# Editing a helical minibinder against a bacterial outer membrane protein

The starting design is a 79-residue helical minibinder that lies across the strands and loops of its target, a bacterial outer membrane beta-barrel domain-containing protein.

Target: MMKKILFIAIVSLFSLKSFAGDGDKFFNLSGGWQWKNTVGVMAAMEFENKYHSAWEMYLNLSTTYAECPDHHRVDSKSFWDYKVFGFGAAYKPVITRGKNSTLRWRVGADLGANRGGFQANVNLGLEYNYAFRSGIQFFVLQRNDFIFWSRDHFRNGLFVGFKLPINN

Starting binder: SEEKEEIREALRIILRIVREKAKKAKSFKEKISVAGDLLPGFYAVFPAAAKEGDPDFIFDLLEEIENNEDFKEIIKLLA

Modelled complex:
Amino acid sequence: MMKKILFIAIVSLFSLKSFAGDGDKFFNLSGGWQWKNTVGVMAAMEFENKYHSAWEMYLNLSTTYAECPDHHRVDSKSFWDYKVFGFGAAYKPVITRGKNSTLRWRVGADLGANRGGFQANVNLGLEYNYAFRSGIQFFVLQRNDFIFWSRDHFRNGLFVGFKLPINN
Amino acid sequence: SEEKEEIREALRIILRIVREKAKKAKSFKEKISVAGDLLPGFYAVFPAAAKEGDPDFIFDLLEEIENNEDFKEIIKLLA
């Protein structure tokens, strides 16, 4: 009983303290599509270090649509059917920086779930960032996913979104 | 199971904490910060839920969040 209560309290406190370093922190929201017929959204907490590389912890929700002329309907009995929900982390080392822009590699991994089972994902990509004077950043992420324990083993596509500074 | 119920209770506590923060957020910057606090909370809950080995439990938690009165209030306050 004590360990369970302590676990809950520690999780809440660590969430409130933002304990992943002293650099800039961002809340990232993005949406995208992946070839052939997958759309997704991603929410992330990003921690930029003094060298402008970043760590990211993320949640991902995606869905795949059939592209058949006779089957253009949603075959879902609830919103969550045919969805893949995942959680993971990524490391994004800096490649180069301009005055208002940053280009980074991305190496990420996540565990995903649908109603039928779990799947693992390793993703690689390039992320371009443009910083506005407000501190908000626009980003484009070219993402290549290598998927395990699933019928589809590879997806690639683009995510577009914004990074919103927090705790500055 | 006892572990699943503990995870559900942790989720409820996290949502209550974020709701209380959302009540105090007035500016856009403050609201974004509160919305962002959901992410570490969910990141604590969902890996623990995945360890139970039941993917349906992941979606049961997502449905619980969708229907949770504290979460609904958070969305209302941050909108």

Binder helix 2 lays L39, F42, Y43, F46 and P47 over a greasy stretch of target strands that includes M45, M57, L59, F85 and F87. Helix 3 reaches the target's W80, A113, R115 and F118, and helix 1 meets its N-terminal segment.

All structures here are computer models, and all binding effects are predicted from them, not measured. Each mutant carries an edit to the binder and is compared with the baseline, the best design up to that point.

## F59R

Binder F59 sits in helix 3, among target W80, K83, A113, N114 and R115. The thing to know about F59R is that it is predicted to weaken the interaction greatly. The mutant has no reliable modelled placement. Arginine probably suffers from giving up the ring and bringing positive charge near target K83 and R115.

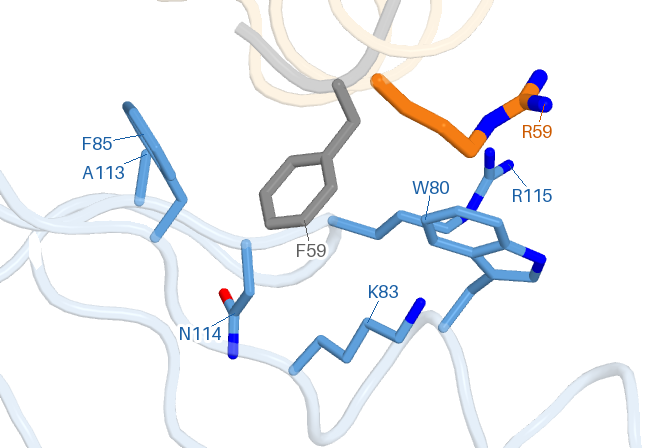
F59R beside target W80, K83, A113 and R115, with the old side chain gray, the new one orange and target residues blue. Throughout, dashed lines are the polar contacts of just the one model drawn; a bond that most other predictions lack is treated as absent in the text.

## F46W

Binder F46, in helix 2, rests against target F85 and F87. If I had to sum up the prediction for F46W, it'd be much worse. The model cannot settle on a binding arrangement. Tryptophan is still aromatic, so its larger ring may simply not fit.

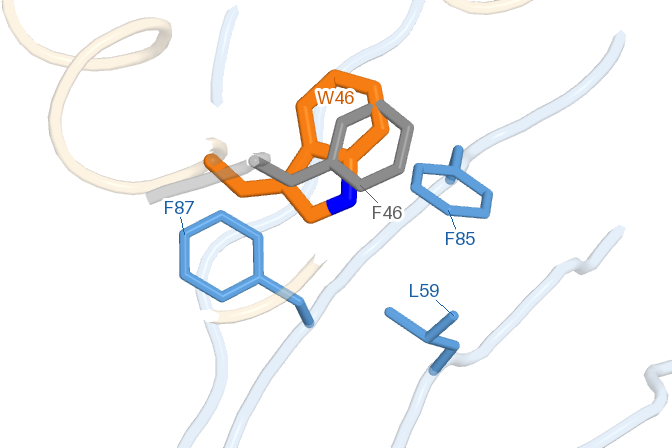
F46W with target L59, F85 and F87.

## K21E

Binder K21, in helix 1, has no consistent partner on the target. Here is the call for K21E: predicted binding is about flat. The glutamate forms a salt bridge with target K17, while binder P40 loses target M45. An exposed charge pair may be worth little when water competes for both partners.

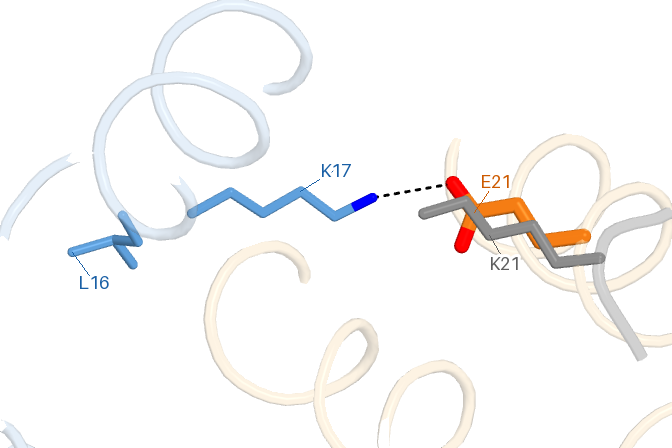
K21E with target L16 and K17.

## I13V

Binder I13, also in helix 1, makes no lasting contact with the target. The I13V substitution is roughly neutral for predicted affinity. Valine makes none either, so the missing methyl group presumably has little interface work to do.

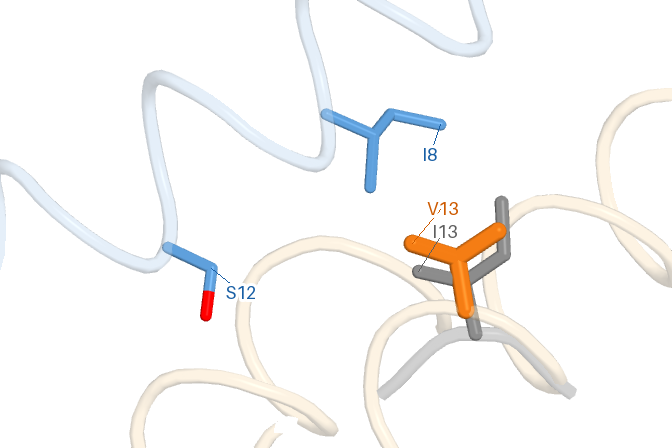
I13V with target I8 and S12.

## E6Y

Binder E6, early in helix 1, leans against target K4 and forms a salt bridge with it. E6Y is predicted to weaken the interaction. Tyrosine lies against target M1 and M2 instead. Contact with a possibly mobile chain end seems a poor trade for the charge pair.

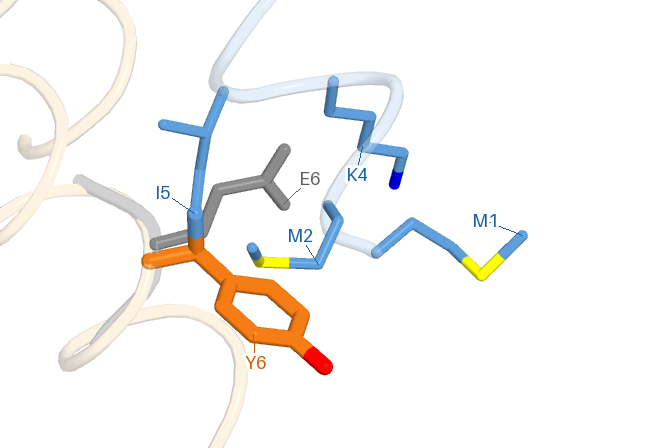
E6Y with target M1, M2, K4 and I5.

## L62M

Binder L62, in helix 3, touches target W80 and F85. In a word, the forecast for L62M is worse. Methionine keeps target F85 and reaches target L61, but W80 loses its contacts with binder residues 59, 62, 63 and 66. Leucine's particular shape may hold that loop tryptophan in place for its neighbors.

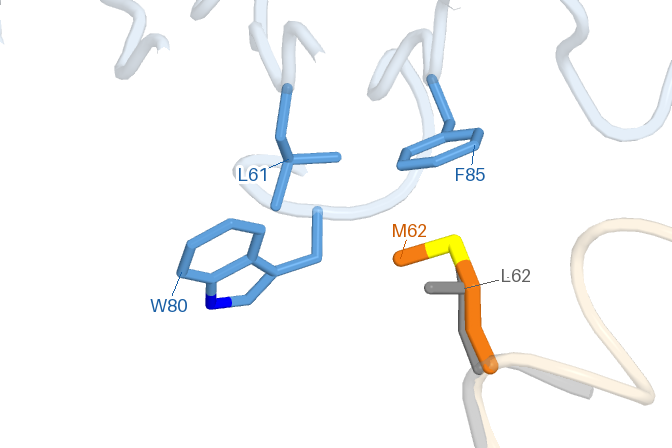
L62M with target L61, W80 and F85.

## I58G

Binder I58, in helix 3, rests on target A113. The call for I58G is that predicted binding is sharply down. No dependable model of the complex emerges. Glycine removes a hydrophobic side chain and loosens the backbone, so both packing and helix stability may suffer.

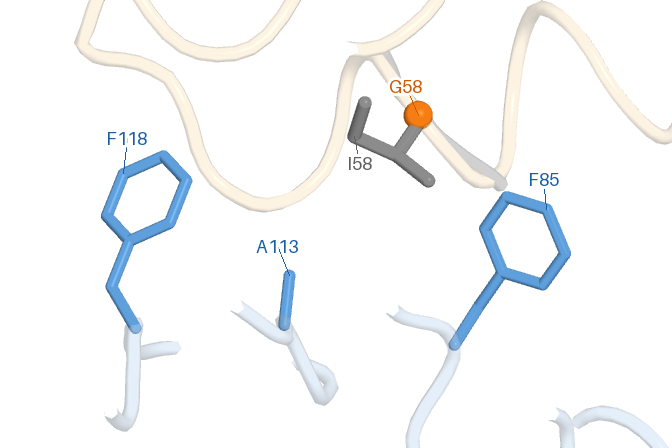
I58G with target F85, A113 and F118.

## P47V

Binder P47, in helix 2, contacts target F87. The P47V substitution enhances predicted affinity and joins the baseline. Valine keeps that contact, and binder Y43 now reaches target F87 too. Valine supplies the backbone NH that proline lacks, which may help the helix seat against the strand.

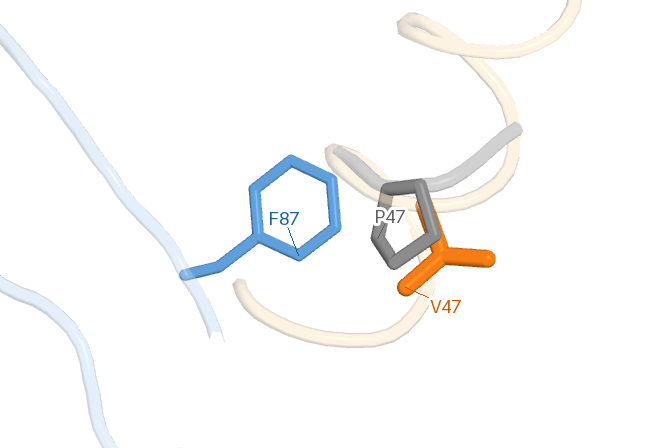
P47V with target F87.

## K21E again

In the baseline containing P47V, binder K21 still lacks a regular target partner. The thing to know about K21E here is that it leaves the predicted interaction about the same. This time the glutamate finds no stable contact, which suggests the earlier salt bridge is incidental.

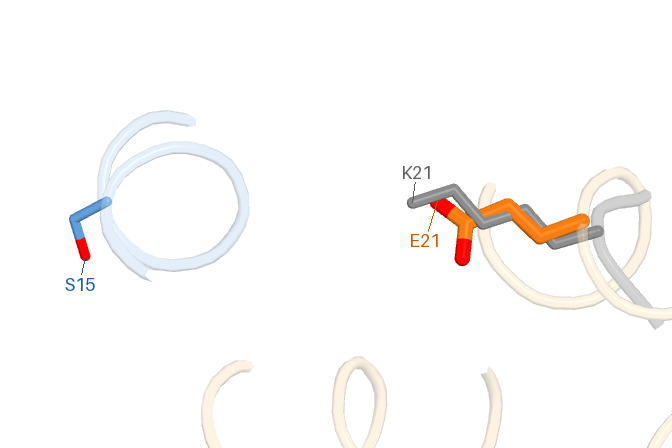
K21E with target S15.

## G36Y

Binder G36, in helix 2, only grazes target F27 and M45. If I had to sum up G36Y's predicted effect in a word, it'd be neutral. Tyrosine reaches target L16, F26, F27, M45 and I166, and binder I7, I14 and I32 gain contacts too. The contacts do not explain the flat result, a reminder that touching more need not mean fitting better.

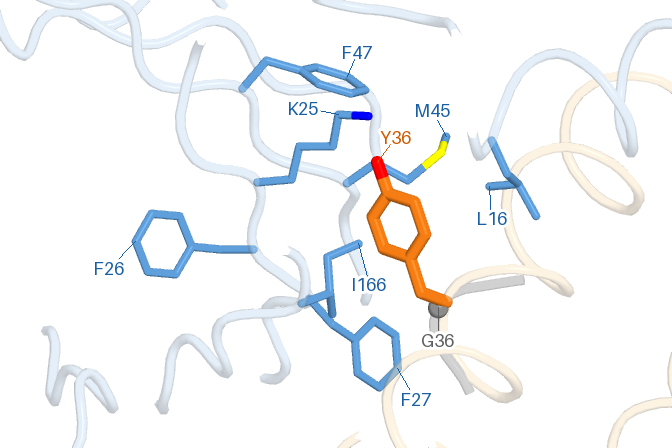
G36Y with target L16, F26, F27, M45 and I166.

## P55I

Binder P55, near the start of helix 3, lies against target G117 and F118. Here is the call for P55I: predicted binding is down. Isoleucine adds target A113 and R115, but binder I58 trades target F85 and A113 for F118, and binder F59 loses target K83. The bulkier residue probably nudges its neighbors out of position.

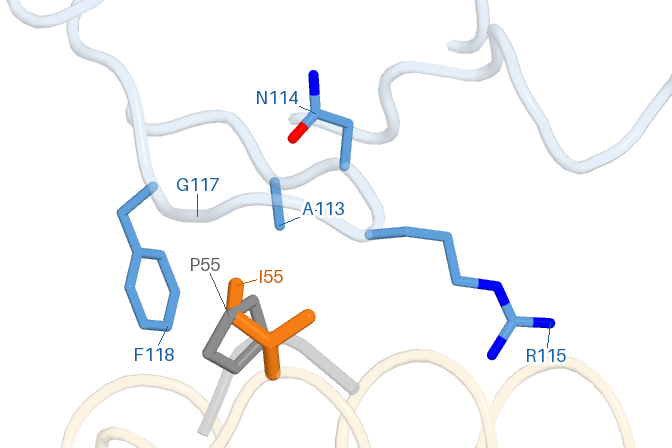
P55I with target A113, R115, G117 and F118.

## E63L

Binder E63, in helix 3, hydrogen-bonds to target S78, touches W80 and forms a salt bridge with R115. The E63L substitution reduces predicted affinity. Leucine retains only the contact with target W80. It can neither hydrogen-bond nor pair with arginine through its side chain, which likely accounts for the drop.

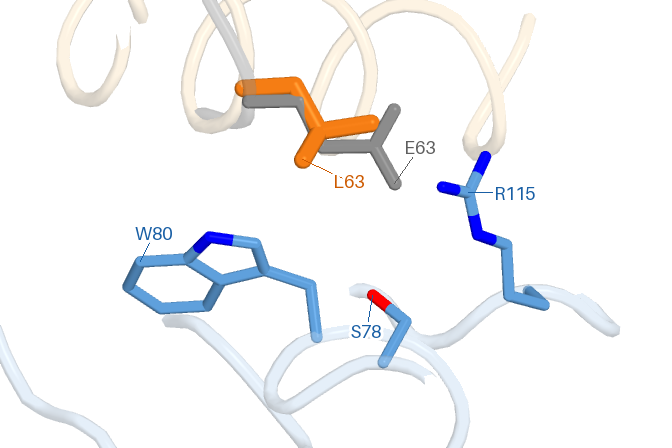
E63L with target S78, W80 and R115.

## L62V

Binder L62 spans target W80 and F85. L62V is expected to weaken the interaction. Valine keeps only target F85, and although binder F59 gains target V84, binder F59, E63 and E66 all lose W80. Methionine causes the same losses, suggesting that this site needs leucine's shape as well as its hydrophobicity.

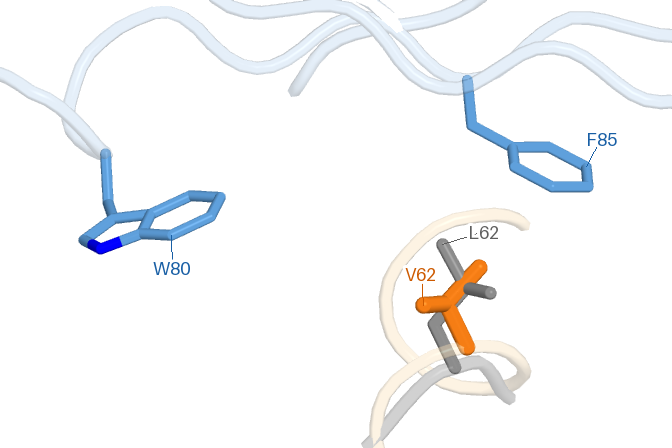
L62V with target W80 and F85.

## F42L

Binder F42, in helix 2, presses against target L59. In a word, the prediction for F42L is better, and the edit is carried forward. Leucine only brushes target L59, while binder D56 gains a backbone hydrogen bond with target R115. The smaller side chain may let the binder settle differently, though the local contacts alone do not explain the gain.

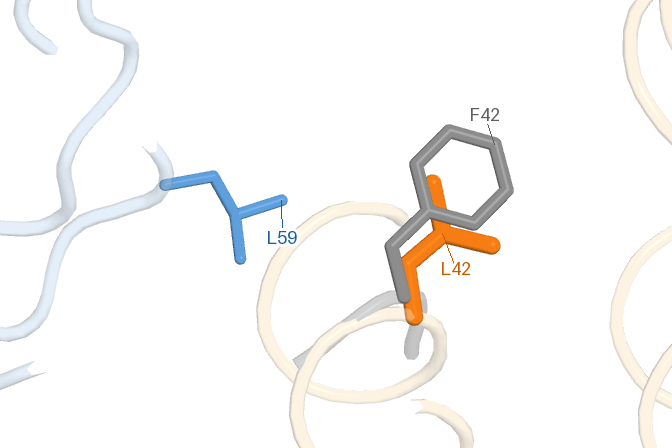
F42L with target L59.

## I32T

Binder I32, in helix 2, meets target L164 and I166. The call for I32T is that predicted binding is essentially flat. Threonine keeps both partners, and binder I17 picks up target L13. A similarly branched residue apparently serves at this edge, even with a hydroxyl group.

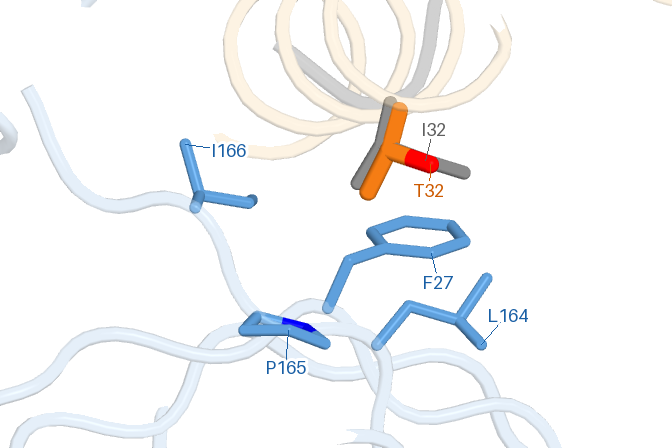
I32T with target F27, L164, P165 and I166.

## F59A

Binder F59 nestles among target W80, K83, A113, N114 and R115. The F59A substitution greatly reduces predicted affinity. Alanine keeps only target R115. Binder I7 gains target I5, but binder L39 loses target M45 and binder D56 loses its backbone hydrogen bond. Since alanine adds no charge, losing the ring seems damaging enough by itself.

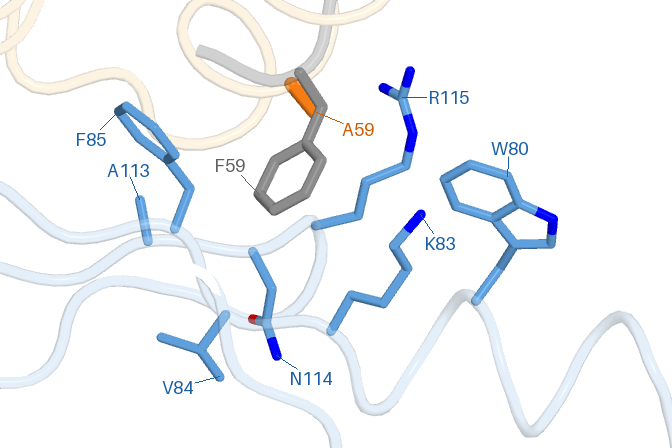
F59A with target W80, K83, A113, N114 and R115.

## P40V

Binder P40, in helix 2, touches target L16 and M45 in the current baseline. The thing to know about P40V is that it is predicted to strengthen the interaction, so it enters the baseline. Valine contacts target M57 instead, while binder L39 lets go of that residue. As at position 47, replacing proline may relax the helix against the strands.

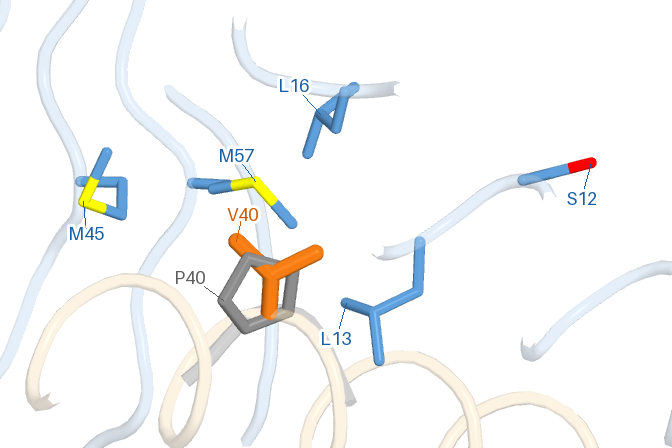
P40V with target L16, M45 and M57.

## F59Y

Binder F59 still contacts target W80, K83, A113, N114 and R115. Summed up in a word, the prediction for F59Y is neutral, so phenylalanine stays. Tyrosine hydrogen-bonds to the backbone of target K83, F85 and A113 but leaves W80. Binder I58 gains target F118, while binder E63 loses its salt bridge and binder F28 loses target L164. The gains and losses may cancel, with the ring preserving the fit that arginine and alanine cannot.

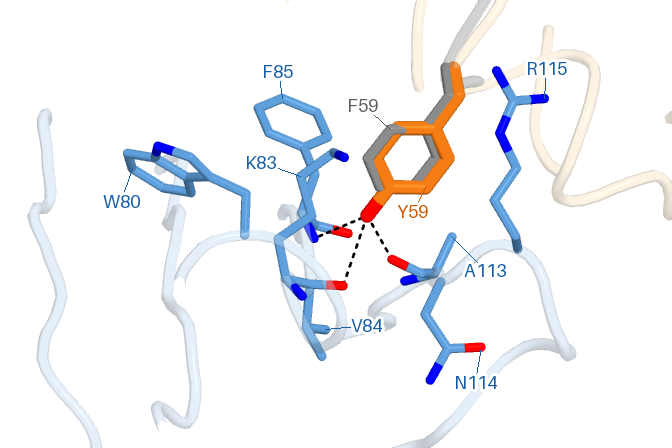
F59Y with target W80, K83, F85, A113 and R115.

## The resulting design

The best design carries P40V/F42L/P47V, all in helix 2. It is predicted to bind far better than the starting design, and its interface is modelled with confidence.

Final binder: SEEKEEIREALRIILRIVREKAKKAKSFKEKISVAGDLLVGLYAVFVAAAKEGDPDFIFDLLEEIENNEDFKEIIKLLA

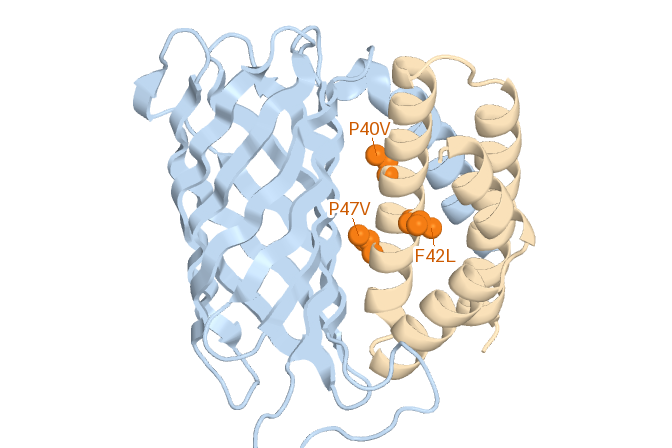
The whole final complex, with the target pale blue, the binder pale orange and the side chains that differ from the start as orange spheres.

## What this target wants from a binder

Against the target strands bearing M57, L59, F85 and F87, the predictions favor a hydrophobic helix with carefully sized side chains. On the binder, that means valine over proline at 40 and 47, leucine over phenylalanine at 42, and phenylalanine over tryptophan at 46. Binder L39 and Y43 also make broad contact, with Y43 hydrogen-bonding to the backbone of target G88, but neither is tested by an edit.

Around target W80, A113 and R115, the predictions favor keeping binder P55 and I58, an aromatic ring at 59, leucine at 62 and glutamate at 63. Binder D56 and D60, also untested, add salt bridges to target R115. Elsewhere, binder position 6 prefers glutamate to tyrosine, while 13, 21, 32 and 36 tolerate the edits tried.

The predictions argue against removing the ring at binder position 59, putting glycine at 58, enlarging 46 or 55, swapping the charge at 63 for a greasy side chain, or reshaping 62 so that helix 3 loses target W80.